# Antibody side chains at the surface of a fibronectin type-III domain protein

The target is a fibronectin type-III domain-containing protein from Jejuia pallidilutea.

Target sequence: MIFEWEASEIAESYTVFVTNLVDGTSIQQDSNEDKIGIVLDRATPYAWYVVSKRGTVTAESETWKFYNSGPGVETHAPFPATINAPAMAASVNSGNVTLRWTGSDVDNDIASYDVYLGTNNNPDIHAADVTASALNVSVTSGTIYYWKIVTKDAVGNTSMSGIFQFRVL

Starting antibody Fv, with heavy and light chains each numbered sequentially: VH: EVQLVQSGAEVKKPGASVKVSCKASGYTFTDHPMSWVRQAPGQRLEWMGYIFIKTGHTKYNEKFTGRVTITRDTSASTAYMELSSLRSEDTAVYYCARDGEDDGGDTIGIFAYWGQGTLVTVSS VL: DIQMTQSPSSLSASVGDRVTITCRASQDTYQVLNWYQQKPGKAPKLLLYYDDELASGVPSRFSGSGSGTDYTLTISSLQPEDFATYFCQQPYSGPLTFGGGTKVEIK

Predicted starting complex, target first:
């Protein structure tokens, strides 16, 4: 994959950051030019940005997302779900809380989600093959919950959200 | 304005097949799945399956396994449902239905937009 | 498959009445439940999704409540245009399933 960006007149060098959105692994590479080639996994969504440098001064670009399809690939993994509610580290009332998220996919073929929810920071599956993008769950006062969403498309590709947490009052 | 316009009513004999069309307008056809739902006279709505328009992948209710085929033609913004080996109990109104609301409705199973329905009568 | 059971199957009411329709799922749907209105010869119209979320253009006299397996559609003051059949539908997991309907008739 060739990455290209607009050169800065004052920049002496660049660092390109590339993140695999399926497994969260990152690649960081330096360049003295306004482009760089990086070998990426096929059929995988990526996010990237560039840091331009001059001495000790740096500036970050916006973050771009793309799908590295490669030759002969017709399907793409979904983007990680965006966690809408509860917000990271939010406090919520006891009794019930509605988990809300948004899935996206360049193929528009998200089939279902697996919802993980628990009281340790590596939560277990709570509900499998949910077709909705919301779920109301019972919660216990004085407890911190951790949760994440695994998004699944029609052909079996998956992606994971980050792990979010909330505290029940 | 989102519109789903279906083909006209059909009369069929047992053992025949029927193919109902659903032409979409007012939105990007490839951005939303299309479901097919039927309703026999005086009966509940029955989900038959859906198609992901962009990829062509389908999921069917196992009740109809082997008899239903859902397809689309993206250049014509049209989805199709074909039901084979028709029986008298297949007499129903057949609807196409699109998921989601206009403002970022991205969830499966919320049928905000429906076609007008196509009556299929199976009689011997 | 998640079975949806509505009650009553029909009811008679007058304009201005408060109407309550219930839907029971065969298992917890976690407040992931939709309601539709259908008039004779017409396609269903979405009223509520995810229990209490009002669909675009739907009057506020329609409301939803419930949890677990039991859900209720309420019409706070019945209007002449509300005489129709009402269906619940679960979008929680496949296959997507609908209730048998409740017909609301003029008294």

All structures here are computed, and whether a mutation strengthens, weakens or preserves binding is likewise predicted rather than measured.

## Heavy-chain contacts with target Thr131 and the Asp109 loop

The first mutant is heavy Ile108Tyr, in CDR-H3, where the isoleucine rests against target Thr131. After this mutation, the binder is predicted to hold the target far more loosely than the starting design, which remains our reference. No reliable pose emerges, so we can only suppose that the long phenolic side chain is hard to accommodate here.

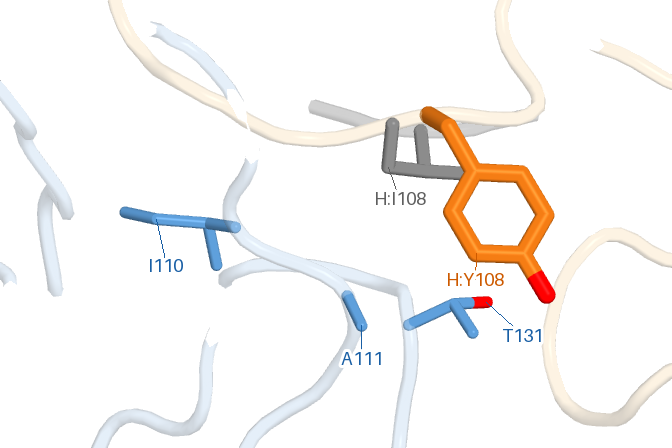
Heavy Ile108Tyr near target Ile110, Ala111 and Thr131, with the old side chain gray, the new one orange and target residues blue. In every panel, a dashed line is a polar contact in that particular model; a bond that most other predictions lack is treated as absent in the text.

Heavy Phe52Met alters a CDR-H2 ring that lies across target Asp109, Ile110, Ala111 and Ala154. With methionine, predicted affinity falls, and the reference stands. The mutant's placement is uncertain. Methionine is also hydrophobic, but a flexible chain probably covers this patch less well than a flat, rigid ring.

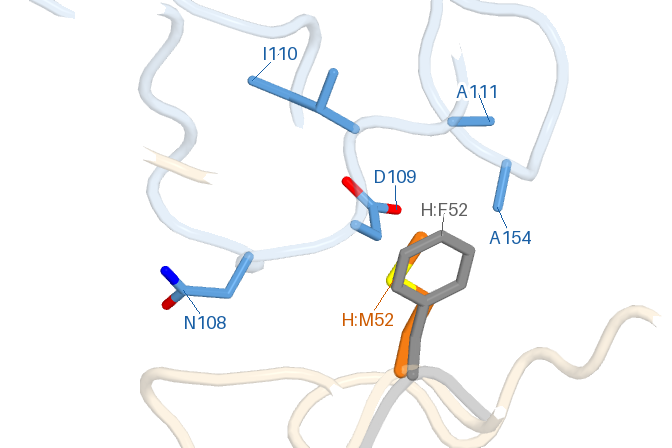
Heavy Phe52Met beside target Asp109, Ile110, Ala111 and Ala154.

## CDR-L3 and the heavy-chain loops

The next mutant combines heavy Gly105Ser, light Tyr92Leu and light Leu96Phe. Heavy Gly105 has no lasting target contact, and light Leu96 only grazes target Thr131. Light Tyr92 packs against target Val130 and Leu135 while its backbone hydrogen-bonds to Thr131. With all three installed, the design is predicted to be a superior binder and becomes the reference.

Light Leu92 gives up Leu135 but keeps Val130 and the backbone bonds. Light Phe96 now packs against Thr131, while heavy Ser105 still makes no steady contact. Fuller packing around Thr131 is a plausible explanation, but no single mutation can be credited.

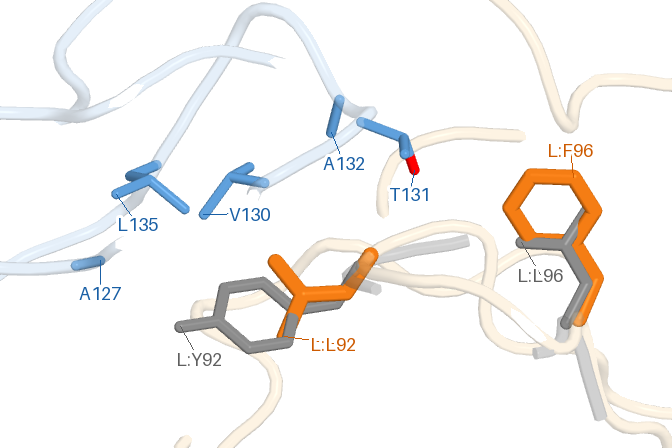
Light Tyr92Leu and Leu96Phe around target Val130, Thr131, Ala132 and Leu135.

Heavy Ile110Leu changes a CDR-H3 residue with no persistent target contact. The affinity prediction shows no real departure from the reference, so isoleucine stays. Leucine does not engage the target either, and the loss of a contact between heavy Thr55 and target Asp107 appears to cost little.

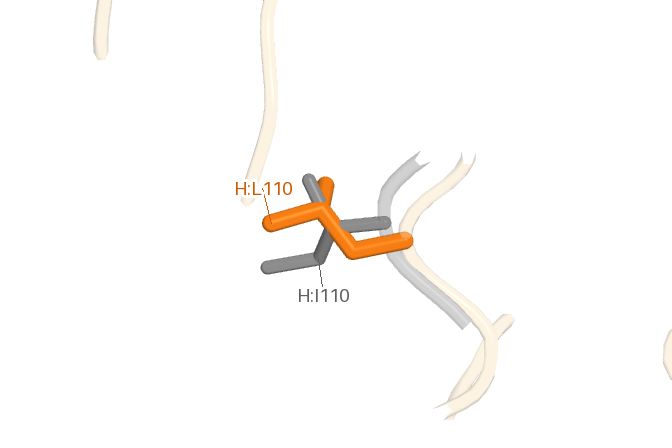
Heavy Ile110Leu, with no target residue close enough to draw.

Heavy His32Tyr, in CDR-H1, also replaces a residue without a stable contact. For this mutant, computed affinity stays about level, and the reference is unchanged. Tyrosine finds no partner on the target, which probably explains why the exchange matters so little.

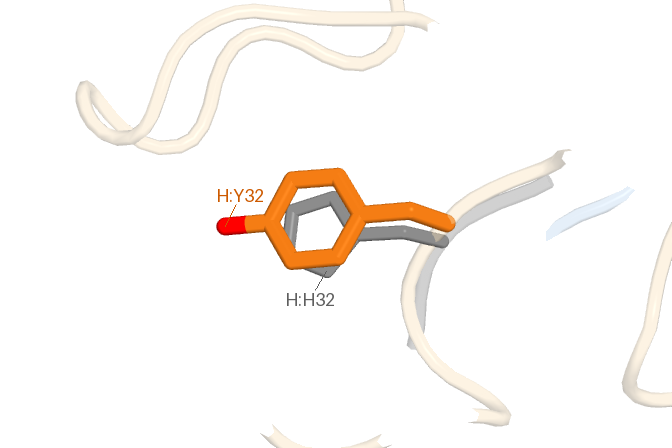
Heavy His32Tyr, with no target residue within drawing range.

Heavy Phe52Arg returns to the ring covering target Asp109, Ile110, Ala111 and Ala154. This mutation is expected to weaken binding and is not kept. Arginine hydrogen-bonds to the backbone of target Ile110, but loses the ring's packing and forms no salt bridge with Asp109. Nearby, heavy Lys54 lets go of target Val106 and Asp107, heavy Thr55 trades Asp107 for Asn108, and farther off light Tyr30 gains His126. Together with the methionine result, this suggests that the patch prefers a broad nonpolar face.

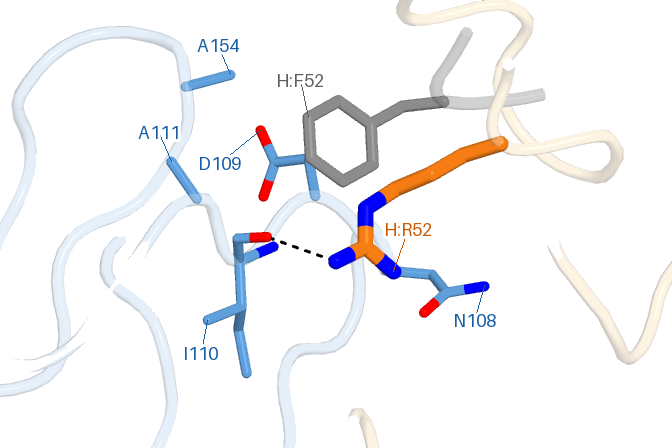
Heavy Phe52Arg beside target Asn108, Asp109, Ile110, Ala111 and Ala154.

## CDR-H3 between target Asn108 and Ser133

Heavy Asp106Arg reverses the charge of a residue that leans on target Ile110. After the change, the modelled binder holds on about as tightly as the reference, so aspartate is retained. Arginine hydrogen-bonds to target Asn108, as does heavy Asp31. These bonds may only offset the lost packing, since polar groups must shed water to pair up.

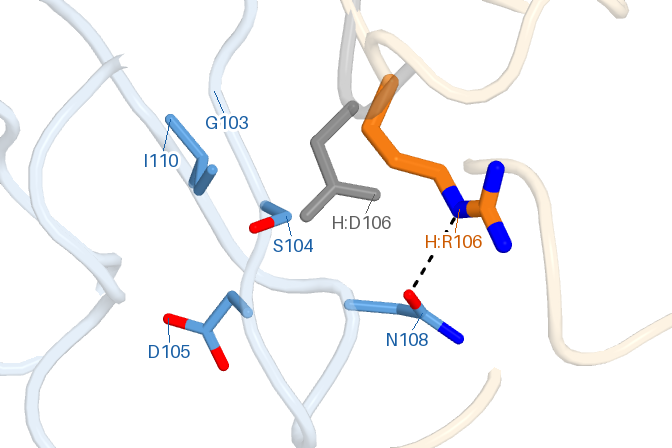
Heavy Asp106Arg near target Gly103, Asp105, Asn108 and Ile110.

Heavy Thr107Val replaces a threonine that just brushes target Thr131 and Ser133. With valine, predicted affinity rises, and this mutant becomes the reference. Valine packs against target Ala132 and Ser133. Elsewhere, heavy Asp31 bonds to target Asn108 and light Tyr30 packs against Asn136. Valine has nearly the shape of threonine, with a methyl in place of the hydroxyl, so the likely benefit is a nonpolar contact that needs no hydrogen-bond partner.

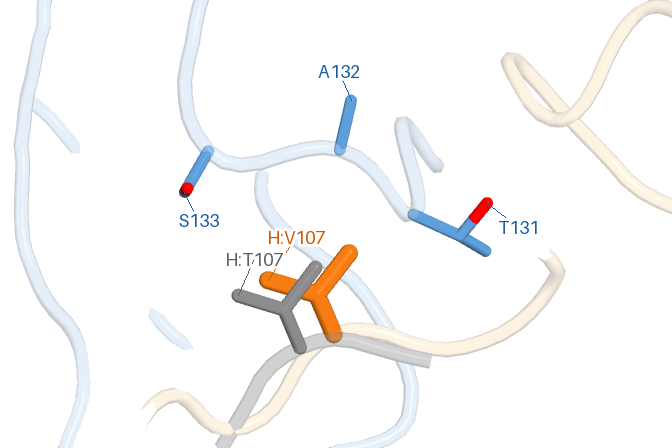
Heavy Thr107Val beside target Thr131, Ala132 and Ser133.

## Side chains around target Ala154 and Ala132

Heavy Phe52Tyr, heavy His57Asn and light Tyr50Arg are made together. Heavy Phe52 covers its patch from target Asp109 to Ala111 and shares Ala154 with heavy His57. Light Tyr50 packs against target Ala132 and Ala134 and hydrogen-bonds to the Ser133 backbone. With these installed, the design is predicted to be a far inferior binder, and the reference stands. There is no trustworthy pose to interpret. More polar side chains may suit these alanine-rich surfaces poorly, but we cannot divide the blame.

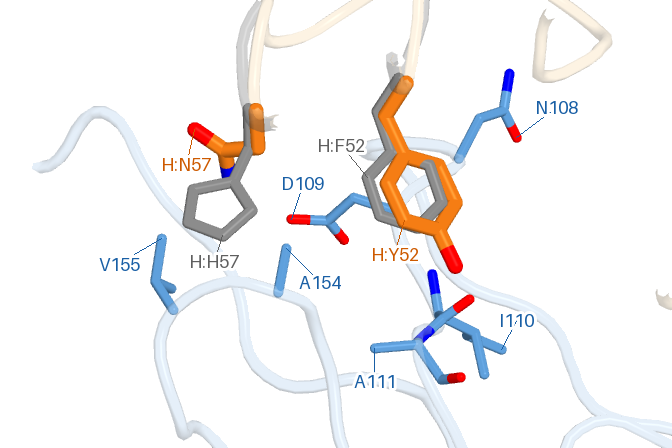
Heavy Phe52Tyr and His57Asn, laid onto the reference pose, near target Asp109, Ile110, Ala111, Ala154 and Val155.

Light Pro91Phe alters a CDR-L3 residue whose only contact is a backbone hydrogen bond to target Thr131. The affinity prediction is a large improvement, making this the new reference. Phenylalanine preserves that bond and adds packing against target Ala132, whose small side chain presumably leaves room for a ring. Heavy Asp106 also gains packing and a backbone-directed hydrogen bond at target Gly103, and light Tyr30 reaches Val137. Part of the benefit may therefore come from a better fit across the interface.

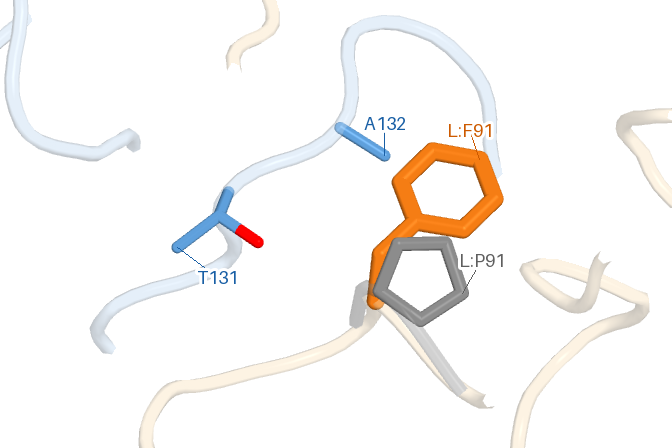
Light Pro91Phe beside target Thr131 and Ala132.

## CDR-H3 and CDR-L3 along the target surface

Heavy Asp106Ser is combined with two reversions, light Phe91Pro and Phe96Leu. In the reference, heavy Asp106 hydrogen-bonds to target Gly103 and Tyr113, while light Phe91 and Phe96 pack against Ala132 and Thr131 respectively. For this mutant, predicted affinity falls steeply, and none of the mutations is kept.

Heavy Ser106 makes backbone bonds to Gly103 and Tyr113 and touches target Ile110, but the side-chain bond to Tyr113 is gone. So is the packing of both rings, and light Tyr30 loses target His126, Asn136 and Val137. New contacts from heavy Ile108 and light Gln31 do not appear to compensate. Given the earlier gain from light Phe91, its removal probably contributes, while the serine's effect remains unknown.

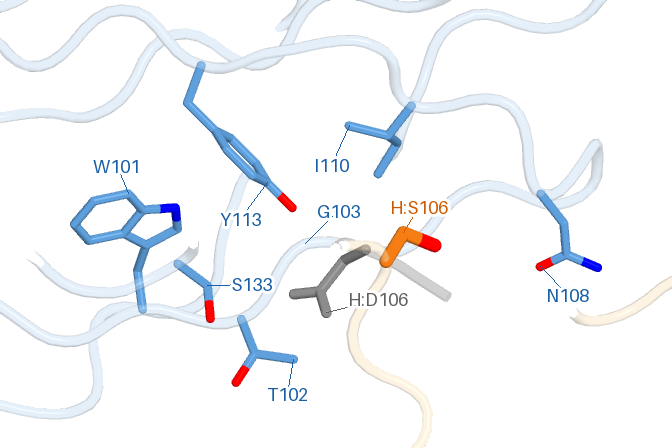
Heavy Asp106Ser near target Gly103, Asn108, Ile110 and Tyr113.

Heavy Asp102Tyr changes a CDR-H3 residue with no steady hold on the target. This mutation is expected to weaken binding, so the reference stays. Tyrosine makes no steady contact either. However, heavy Asp106 loses target Gly103 and heavy Asp31 loses Asn108, while heavy Ile108 gains backbone bonds to Thr131. The effect seems indirect, perhaps a change in the loop's shape.

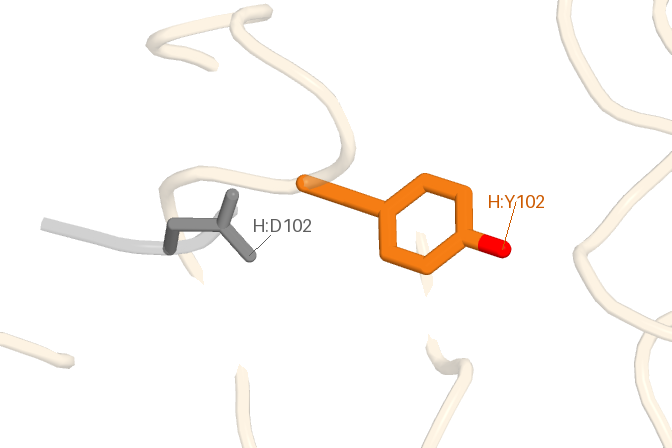
Heavy Asp102Tyr, with the reference binder laid onto the mutant's pose and no target residue close enough to draw.

Light Ser93Arg lengthens a residue that only skims target Asp129 and Thr131. After this mutation, the binder is predicted to hold on about as tightly as the reference, and serine stays. Arginine hydrogen-bonds to the backbone of target Ala128 and lies against Asp129 without forming a salt bridge. The cost of immobilizing a long side chain may cancel what these contacts offer.

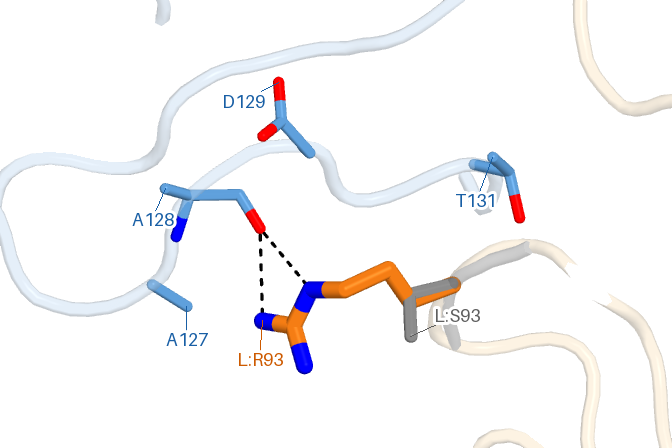
Light Ser93Arg near target Ala128, Asp129 and Thr131.

## CDR-H2 and CDR-L1

Heavy Lys54His, heavy His57Val and light Val32Ile form one mutant. Heavy Lys54 hydrogen-bonds to the backbone of target Val106 and packs against Asp107. Heavy His57 touches target Ala154 and Val155, and light Val32 touches Ala132. With these mutations, computed affinity falls sharply, and the reference holds.

Heavy His54 bonds to the Asp107 backbone instead, and heavy Val57 keeps only Ala154. Light Ile32 adds target Leu135, but light Tyr30 loses His126. Removing a positive charge beside an acidic loop and shortening heavy residue 57 could both hurt, although neither is tested alone.

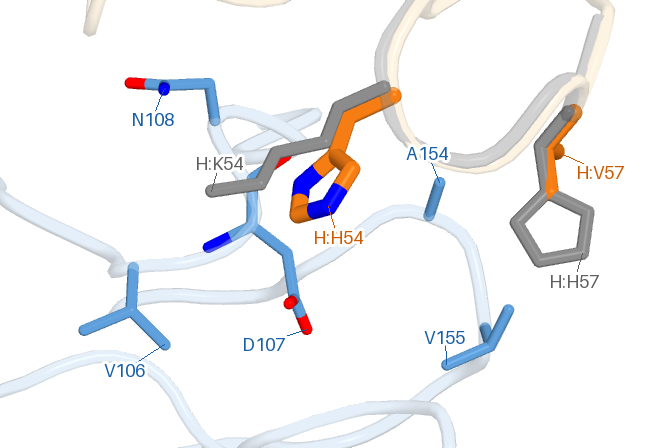
Heavy Lys54His and His57Val near target Val106, Asp107, Ala154 and Val155.

## What the target asks of a binder

The best design carries heavy Gly105Ser and Thr107Val with light Pro91Phe, Tyr92Leu and Leu96Phe. It has a confidently modelled interface and is predicted to bind far better than the starting design.

Final sequence: VH: EVQLVQSGAEVKKPGASVKVSCKASGYTFTDHPMSWVRQAPGQRLEWMGYIFIKTGHTKYNEKFTGRVTITRDTSASTAYMELSSLRSEDTAVYYCARDGEDDGSDVIGIFAYWGQGTLVTVSS VL: DIQMTQSPSSLSASVGDRVTITCRASQDTYQVLNWYQQKPGKAPKLLLYYDDELASGVPSRFSGSGSGTDYTLTISSLQPEDFATYFCQQFLSGPFTFGGGTKVEIK

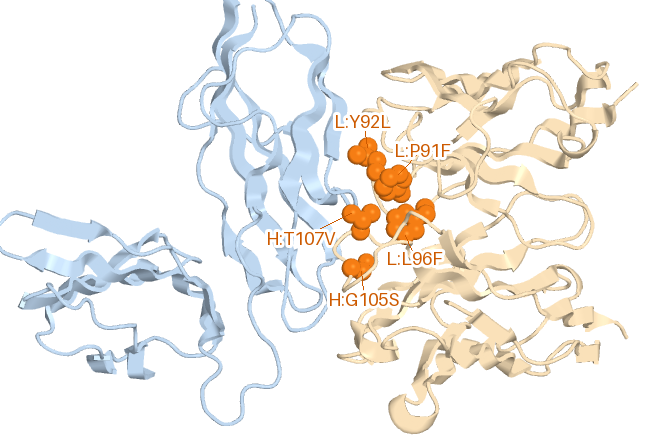
The final complex, with the target pale blue, the binder pale orange and side chains that differ from the start as orange spheres.

The predictions favor nonpolar packing along target Val130 to Ser133, anchored by hydrogen bonds from the backbone of light residues 91 and 92 to Thr131. The clearest evidence supports an aromatic ring at light 91 and a compact hydrophobic side chain at heavy 107, both against Ala132. Light Leu92 and Phe96 are supported only as part of a combination.

On the patch formed by target Asp109, Ile110, Ala111 and Ala154, the predictions favor phenylalanine at heavy 52. Heavy Lys54 and His57 and light Val32 and Tyr50 are best retained, though they are changed only in groups. The final model also includes light Tyr30 along target Leu135 to Val137, a salt bridge from light Glu53 to target Arg100, and hydrogen bonds from heavy Asp31 and Asp106.

The predictions argue against methionine or arginine at heavy 52, and against tyrosine at heavy 108 or 102, even though the latter makes no steady contact. Arginines at heavy 106 and light 93 add hydrogen bonds without a predicted gain, so a close nonpolar fit appears to be the more rewarding change on this target.